# Substitutions in a nanobody against a Clostridium DUF4280 domain-containing protein

The target is a DUF4280 domain-containing protein from Clostridium, and the binder is a nanobody. Both chains are numbered sequentially from their first residue.

Target sequence: MAKIYVVRGAKIRCSLGSMDSRIMIPVSHGVYAAEKPVLNINDYKEGQNITHFGICKKTGEPCSPKITGPWDGGQENDFIENVPALRDNCTTNCSCGGEISIVHHDQTPG

Starting nanobody, the first template: EVQLVESGGGLVQPGGSLRLSCAASGFTVSNYYMSWVRQAPGKGLEWVSYITWIEGFTNYADSVKGRFTISRDNSKNTLYLQMNSLRAEDTASYYCARFPNYGDPSIVWGQGTLVTVSS

Co-folded model of the target and the binder:
């Protein structure tokens, strides 16, 4: 199975959101795929990595996600800053009950 | 003082085009997730498009993909929405919004500009 790492700009989705977001990382961990910074399972911080999923389907108001913890399902054989690299099958959760997943890993072949 | 001021709305026939502008002051647009949000009369908010601060990644609501294009001009500190092939269902007030960032926890909204698509 090919390893599909998640890089800055990958599309992420909340099950209760109205629009997919882009996962961001302002300061790279120093690991790159196709010249884009690779993320790890600890990249789940509100306003830094995960920001906004449009309008929340549960509340009808703009999404303000509160993330319950690190991404689950990271690449156990590839560590970045002592935790697994983020993979395209990883998930985490919003405290409002939404599941956050990777829609597109955004590794663009050259 | 942080402000967003939208302009470019108006009346247009179906199939027509408009370009909305959002002039920003008090912050640099290229440092933030910027978006367009619309609200049709008597309806809820619909997130139309965004552009990210790093690398300028974009996304669009399915209802507008292929017809609308978000962009920014950093020299003018201005966000744009080019709207082509307009339809009656695009009639709405269009708002520019600045997404929260790590040091800025709230969404900043403009006052909106009305777009009416009618024969």
């Amino acid at each position: 199975m090919a390893k599909i790492y998640v890089v800055r700009g990958a599309k992420i989705r909340c099950s209760l959101g109205s629009m997919d977001s882009r996962i961001m990382i302002p300061v790279s961990h120093g690991v790159y795929a196709a010249e884009k910074p690779v993320l790890n399972i600890n990249d789940y911080k509100e306003g830094q990595n995960i920001t906004h999923f449009g309008i929340c389907k549960k509340t009808g108001e703009p999404c303000s996600p509160k993330i319950t913890g690190p991404w689950d399902g990271g690449q156990e054989n590839d560590f970045i800053e002592n935790v697994p690299a983020l993979r395209d099958n990883c998930t985490t959760n919003c405290s409002c009950g939404g599941e956050i997943s990777i829609v597109h890993h955004d590794q663009t072949p050259g | 003082e942080v402000q967003l001021v939208e302009s470019g709305g108006g009346l247009v026939q179906p199939g027509g085009s408009l370009r909305l502008s959002c002039a920003a002051s008090g912050f640099t647009v290229s440092n933030y997730y910027m978006s367009w949000v619309r609200q049709a009369p008597g309806k809820g908010l619909e997130w139309v498009s965004y552009i990210t601060w790093i690398e300028g990644f974009t996304n669009y609501a399915d209802s507008v993909k292929g017809r609308f294009t978000i962009s920014r001009d950093n020299s003018k500190n201005t966000l744009y929405l080019q709207m082509n092939s307009l339809r009656a269902e695009d009639t709405a007030s269009y708002y520019c919004a600045r997404f929260p960032n790590y040091g800025d926890p709230s969404i900043v909204w403009g006052q909106g500009t009305l777009v009416t698509v009618s024969s």

Every structure and every binding result below was computed by a model; nothing here was measured at the bench.

## CDR1 and the end of CDR3

The complex formed by the target and the binder bearing Y33A, in CDR1, was likely much looser than with the template. In the template, Y33 hydrogen-bonded to the target's S21 and to the backbone of the target's R22. Alanine has no hydroxyl and almost no side chain, so it could make neither bond, which probably explains much of the drop. The model did not place the mutant reliably, so there are no new contacts to read. The template stayed as it was.

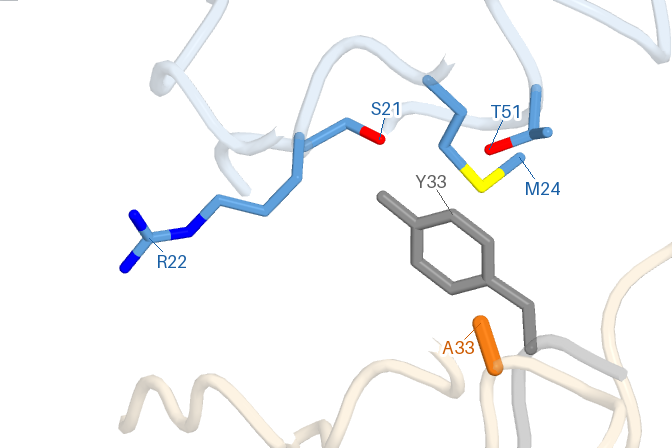
Close-up of Y33A, with the old side chain in gray, the new one in orange and target residues S21, R22, M24 and T51 in blue. The close-ups each come from a single predicted structure, whose polar contacts are dashed; the description keeps to bonds found in a majority of the models.

Now, when it comes to I107T, near the end of CDR3, predicted binding to the target stayed about where it was. I107 had only grazed the target's P62, and T107 made no lasting contact at all. With so little there to lose, a flat result is unsurprising. The substitution was not carried forward.

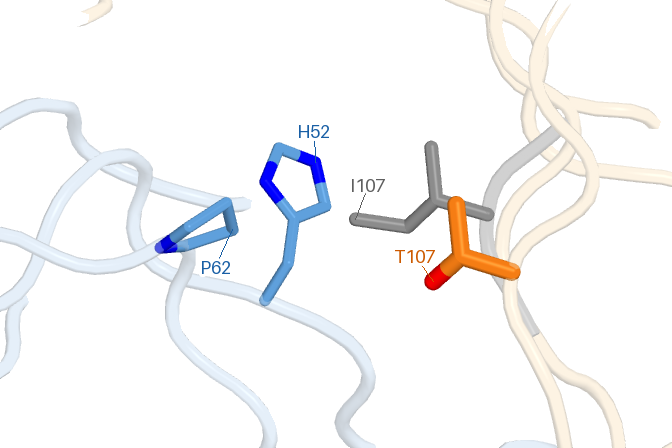
Close-up of I107T, with the old side chain in gray, the new one in orange and target residues H52 and P62 in blue.

The next mutant paired Y33W in CDR1 with T58D in CDR2. Binding after Y33W and T58D was predicted to be stronger, and this pair became the new template. W33 gave up the tyrosine's hydrogen bonds and instead lay against the target's R22, M24 and T51. Position 58 kept its hydrogen bond to R22, which comes from the binder's backbone and so survived the change of side chain. Nearby, F57 gained a backbone hydrogen bond to R22, while T52 lost its packing on R22 and E55 lost its salt bridge with the target's R8. The larger aromatic surface of tryptophan probably helped, but the two substitutions arrived together and their shares can't be separated.

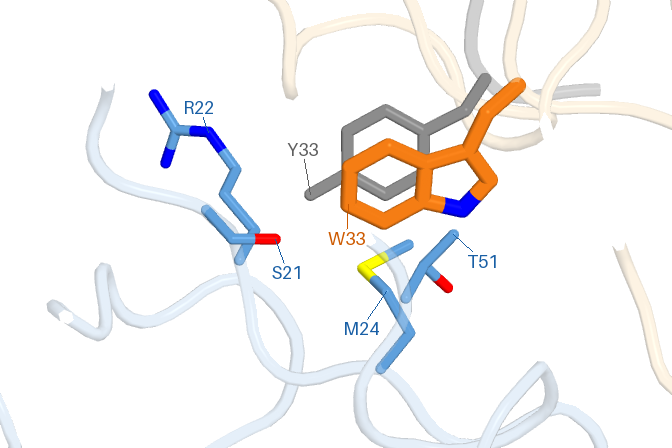
Close-up of Y33W, with the old side chain in gray, the new one in orange and target residues S21, R22, M24 and T51 in blue.

## Position 50 and the CDR3 loop

After Y50W (CDR2) and F99L (CDR3), the affinity for the target was predicted to be much lower. Y50 sat against the target's M19, S21 and R22, and its side chain hydrogen-bonded to the backbone of D20. F99 covered the target's T51 and H52. Neither new residue could be placed with confidence. Tryptophan is bulkier than tyrosine and lacks its hydroxyl, a possible reason for trouble at position 50, though this mutant alone doesn't say which substitution did the damage. The template was kept.

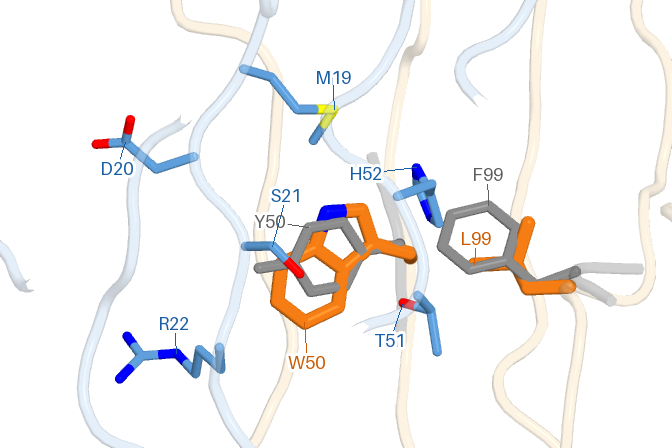
Close-up of Y50W and F99L, with the old side chains in gray, the new ones in orange and target residues M19, D20, S21, R22, T51 and H52 in blue.

The complex formed by the target and the binder bearing F99Y and Y102D, both in CDR3, was likely much looser than with the template. F99 had been packed on T51 and H52, whereas Y102 made only marginal contact with the target's G47 and Q48. The modelled pose was too uncertain to show what replaced them. F99Y adds a polar hydroxyl to a greasy ring and Y102D swaps a ring for a negative charge; either could have hurt, and the pair doesn't tell them apart. The template didn't change.

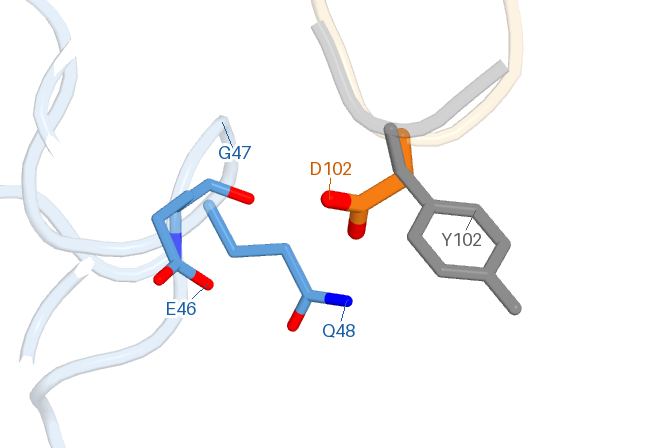
Close-up of Y102D laid onto the earlier design's pose, with the old side chain in gray, the new one in orange and target residues E46, G47 and Q48 in blue.

Now, when it comes to Y50Q, a single substitution in CDR2, predicted binding to the target got much worse. Glutamine can still hydrogen-bond, but it has no aromatic ring to lay over M19, S21 and R22. Losing that surface is the likely problem, although the model gave no dependable pose to confirm it. Y50 stayed in the template.

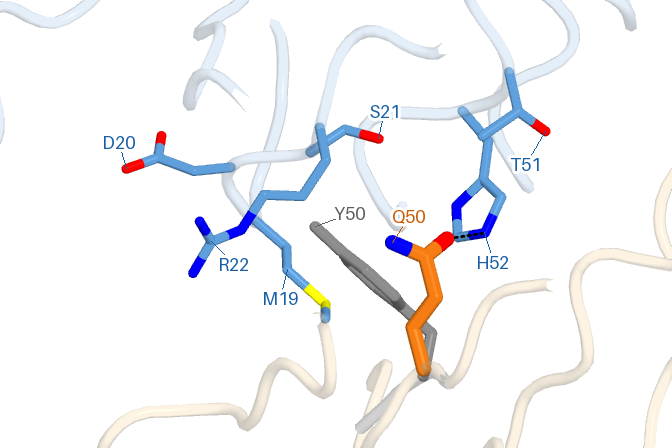
Close-up of Y50Q, with the old side chain in gray, the new one in orange and target residues M19, D20, S21, R22, T51 and H52 in blue.

Binding after Y50D was predicted to be much weaker. This mutant started from the same tyrosine contacts: packing on M19, S21 and R22, plus the bond to the backbone of D20. Aspartate is small and negatively charged, so it probably couldn't replace the ring, even with the positively charged R22 close by. Again the placement was unreliable, and again the template stood.

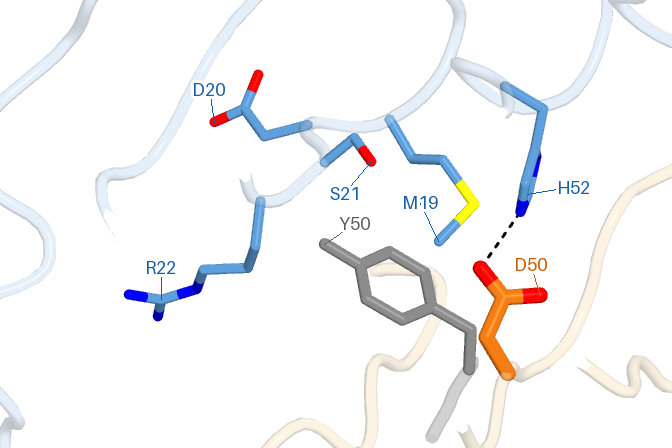
Close-up of Y50D, with the old side chain in gray, the new one in orange and target residues M19, D20, S21, R22 and H52 in blue.

## CDR1 again, with its CDR2 and CDR3 neighbors

After W33A (CDR1) and N101S (CDR3), the affinity for the target was predicted to be much lower. W33 had been covering R22, M24 and T51, while N101 had only a faint contact with G47. Alanine is far too small to cover what tryptophan covered, so W33A is the more plausible culprit, but the mutant doesn't isolate it. No trustworthy contacts came out of the model, and the template was retained.

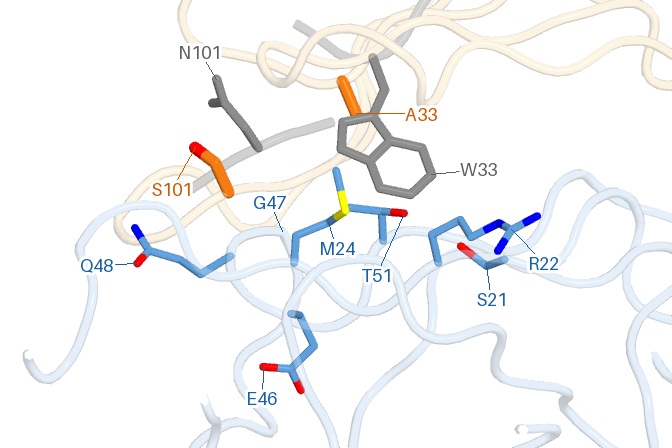
Close-up of W33A and N101S, with the old side chains in gray, the new ones in orange and target residues S21, R22, M24, E46, G47, Q48 and T51 in blue.

The complex formed by the target and the binder bearing Y50T and F57I, both in CDR2, was likely much looser than with the template. Besides the Y50 contacts already described, this touched F57, which packed on the target's R8, G9, R22 and M24 and made a backbone hydrogen bond to R22. Both substitutions removed an aromatic ring, which may be why the model lost its grip on the pose. How much each contributed is unknown. Neither was carried forward.

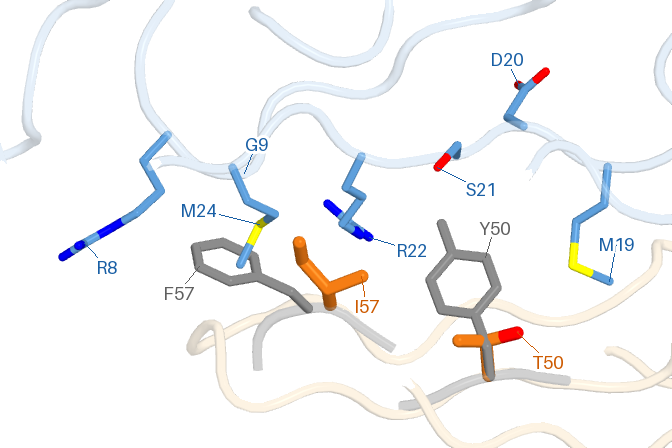
Close-up of F57I and Y50T laid onto the earlier design's pose, with the old side chains in gray, the new ones in orange and target residues R8, G9, M19, D20, S21, R22 and M24 in blue.

Now, when it comes to N31T and W33Y, both in CDR1, predicted binding to the target got much worse. N31 had no lasting contact with the target, while W33 held R22, M24 and T51. W33Y restored the starting tyrosine, but now beside D58 rather than T58. Its smaller ring may have covered less of the target, though N31T came along too and the interface wasn't resolved well enough to check. The template kept N31 and W33.

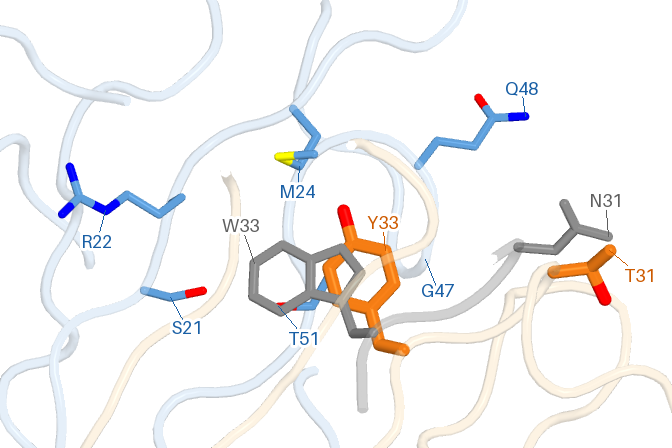
Close-up of W33Y and N31T, with the old side chains in gray, the new ones in orange and target residues S21, R22, M24, G47, Q48 and T51 in blue.

Binding after F99L, this time alone in CDR3, was predicted to be stronger, and L99 joined the template. Leucine packed on T51 and H52, exactly the residues phenylalanine had touched, so the contacts don't explain the gain. The result does clarify the earlier Y50W and F99L mutant: it was built on the same template, so its collapse points to Y50W.

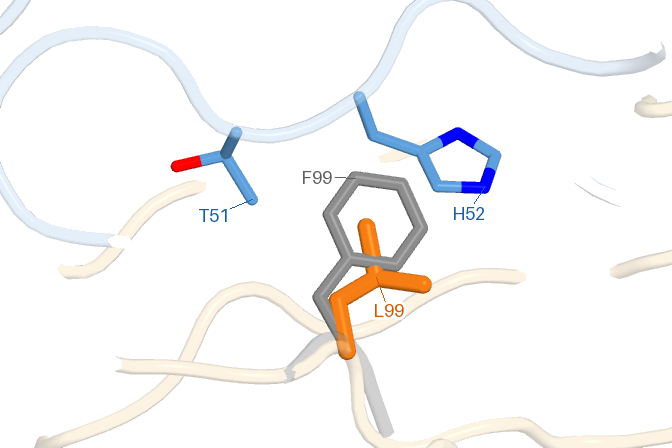
Close-up of F99L, with the old side chain in gray, the new one in orange and target residues T51 and H52 in blue.

## The CDR2 surface

After I54G (CDR2) and D104N (CDR3), the affinity for the target was predicted to be higher, and both entered the template. I54 had packed on R8 and M24, and G54 touched nothing lasting. Position 104 had no steady contact before or after. The neighbors changed more: T52 packed on R22 again, W53 reached the target's I25, and E55 regained its salt bridge with R8, while F57 lost its backbone hydrogen bond to R22. Removing the isoleucine side chain may have given those neighbors room, but D104N was present too, so the credit stays shared.

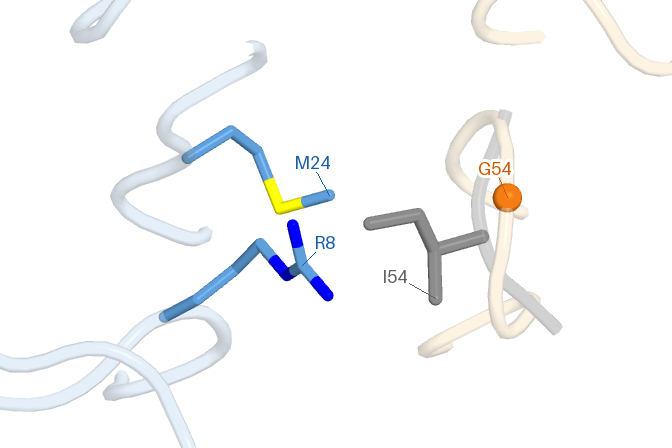
Close-up of I54G, with the old side chain in gray, the new one in orange and target residues R8 and M24 in blue.

The complex formed by the target and the binder bearing Y50L was likely looser than with the template. Here the contacts were readable. L50 still touched M19 but lost S21, R22 and the bond to the backbone of D20, since leucine has no polar group to make it. W33 shifted as well, leaving R22 for G47, Q48 and the target's N49, and N59 let go of M19. Y50 remained in the template.

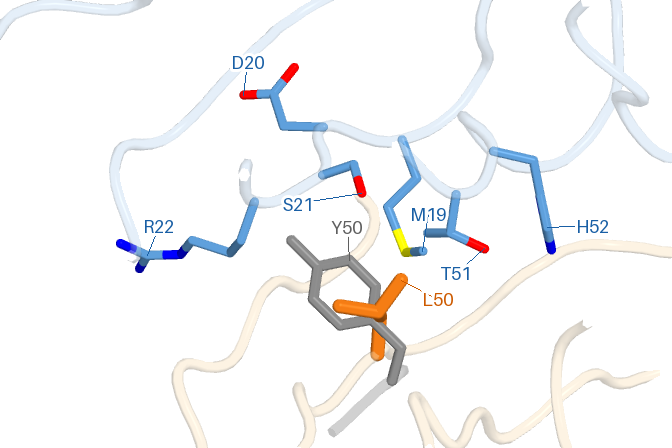
Close-up of Y50L, with the old side chain in gray, the new one in orange and target residues M19, D20, S21, R22, T51 and H52 in blue.

Now, when it comes to Y50F and T52I, both in CDR2, predicted binding to the target got much worse. Phenylalanine keeps the ring but loses the hydroxyl, and with it the side-chain bond to the backbone of D20. T52 had packed on R22 and M24, and isoleucine put a bulkier, fully greasy side chain there. Either change could plausibly matter, and no reliable pose was available to choose between them. The template was unchanged.

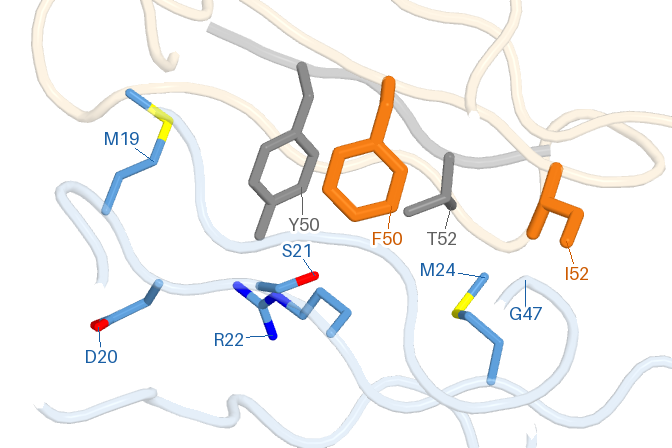
Close-up of Y50F and T52I, with the old side chains in gray, the new ones in orange and target residues M19, D20, S21, R22, M24 and G47 in blue.

Binding after T52V and D58E, again in CDR2, was predicted to be weaker. On paper both positions held: V52 still packed on R22 and M24, and position 58 kept its backbone hydrogen bond to R22. The losses were next door, where W33 came off M24 and W53 came off I25. Those fit a weaker complex, but they don't show which substitution was responsible. T52 and D58 were kept.

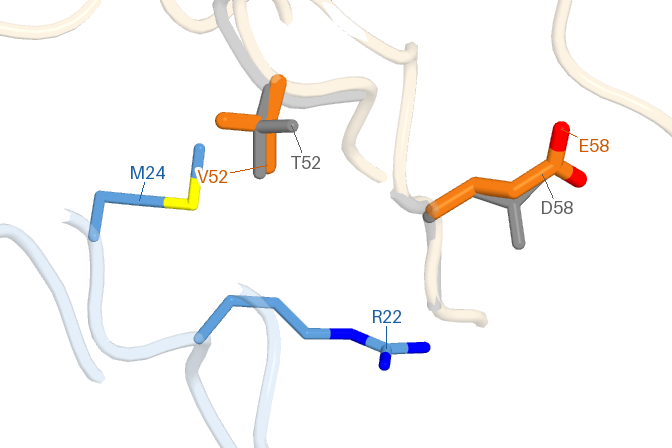
Close-up of T52V and D58E, with the old side chains in gray, the new ones in orange and target residues R22 and M24 in blue.

After T52D, the affinity for the target was predicted to be much lower. Threonine had been resting on R22 and M24. A negative charge might seem welcome beside R22, but it is a poor partner for the greasy M24, which may be what counted. The model gave no firm placement for D52, and the template kept T52.

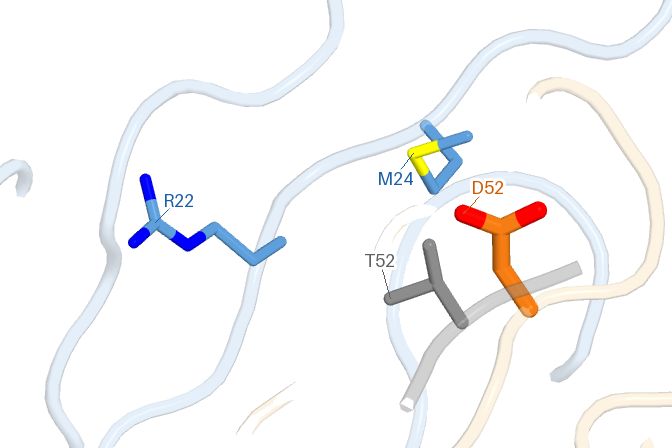
Close-up of T52D, with the old side chain in gray, the new one in orange and target residues R22 and M24 in blue.

The best design overall was therefore the template carrying Y33W, I54G, T58D, F99L and D104N, predicted to bind much more strongly than the starting nanobody.

Best design: EVQLVESGGGLVQPGGSLRLSCAASGFTVSNYWMSWVRQAPGKGLEWVSYITWGEGFDNYADSVKGRFTISRDNSKNTLYLQMNSLRAEDTASYYCARLPNYGNPSIVWGQGTLVTVSS

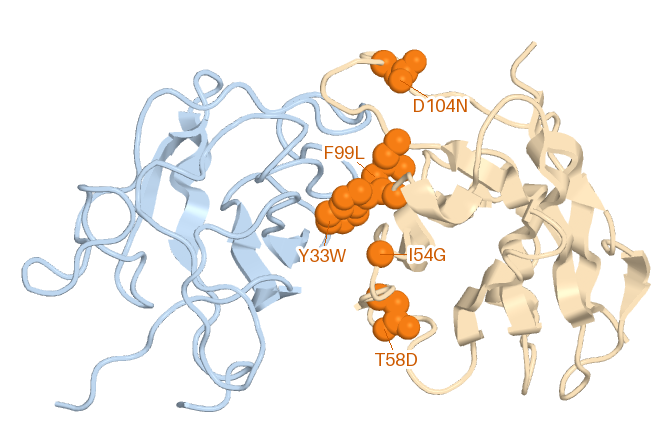
The whole final complex, with the target in pale blue, the binder in pale orange and the side chains that differ from the start as orange spheres.

## What this target wants from a binder

The predictions favor a broad, largely aromatic surface over the target's M19 to P26 stretch, with a smaller greasy patch over T51 and H52.

Position 50 gave the most consistent lesson: keep tyrosine. It supplies both a ring and a hydroxyl, and all six replacements scored worse, though Y50T and Y50F were tested only alongside other changes.

At position 33, use a large aromatic and avoid alanine. Tryptophan looks preferable to tyrosine, but both comparisons included a second substitution. At position 52, keep threonine: aspartate failed alone, while valine and isoleucine failed in company.

At position 99, leucine was favored over phenylalanine. Tyrosine there is doubtful, having been tried only with Y102D. Glycine at 54 and aspartate at 58 belonged to improved pairs, so treat them as promising rather than proven. F57 is worth keeping for its wide contact, as is E55 for its salt bridge with R8, although F57 was changed only once, in a pair, and E55 never was.

The framework residues L45 and W47, which cover the target's I55 and P62, were also never varied. Leaving them alone is the cautious choice.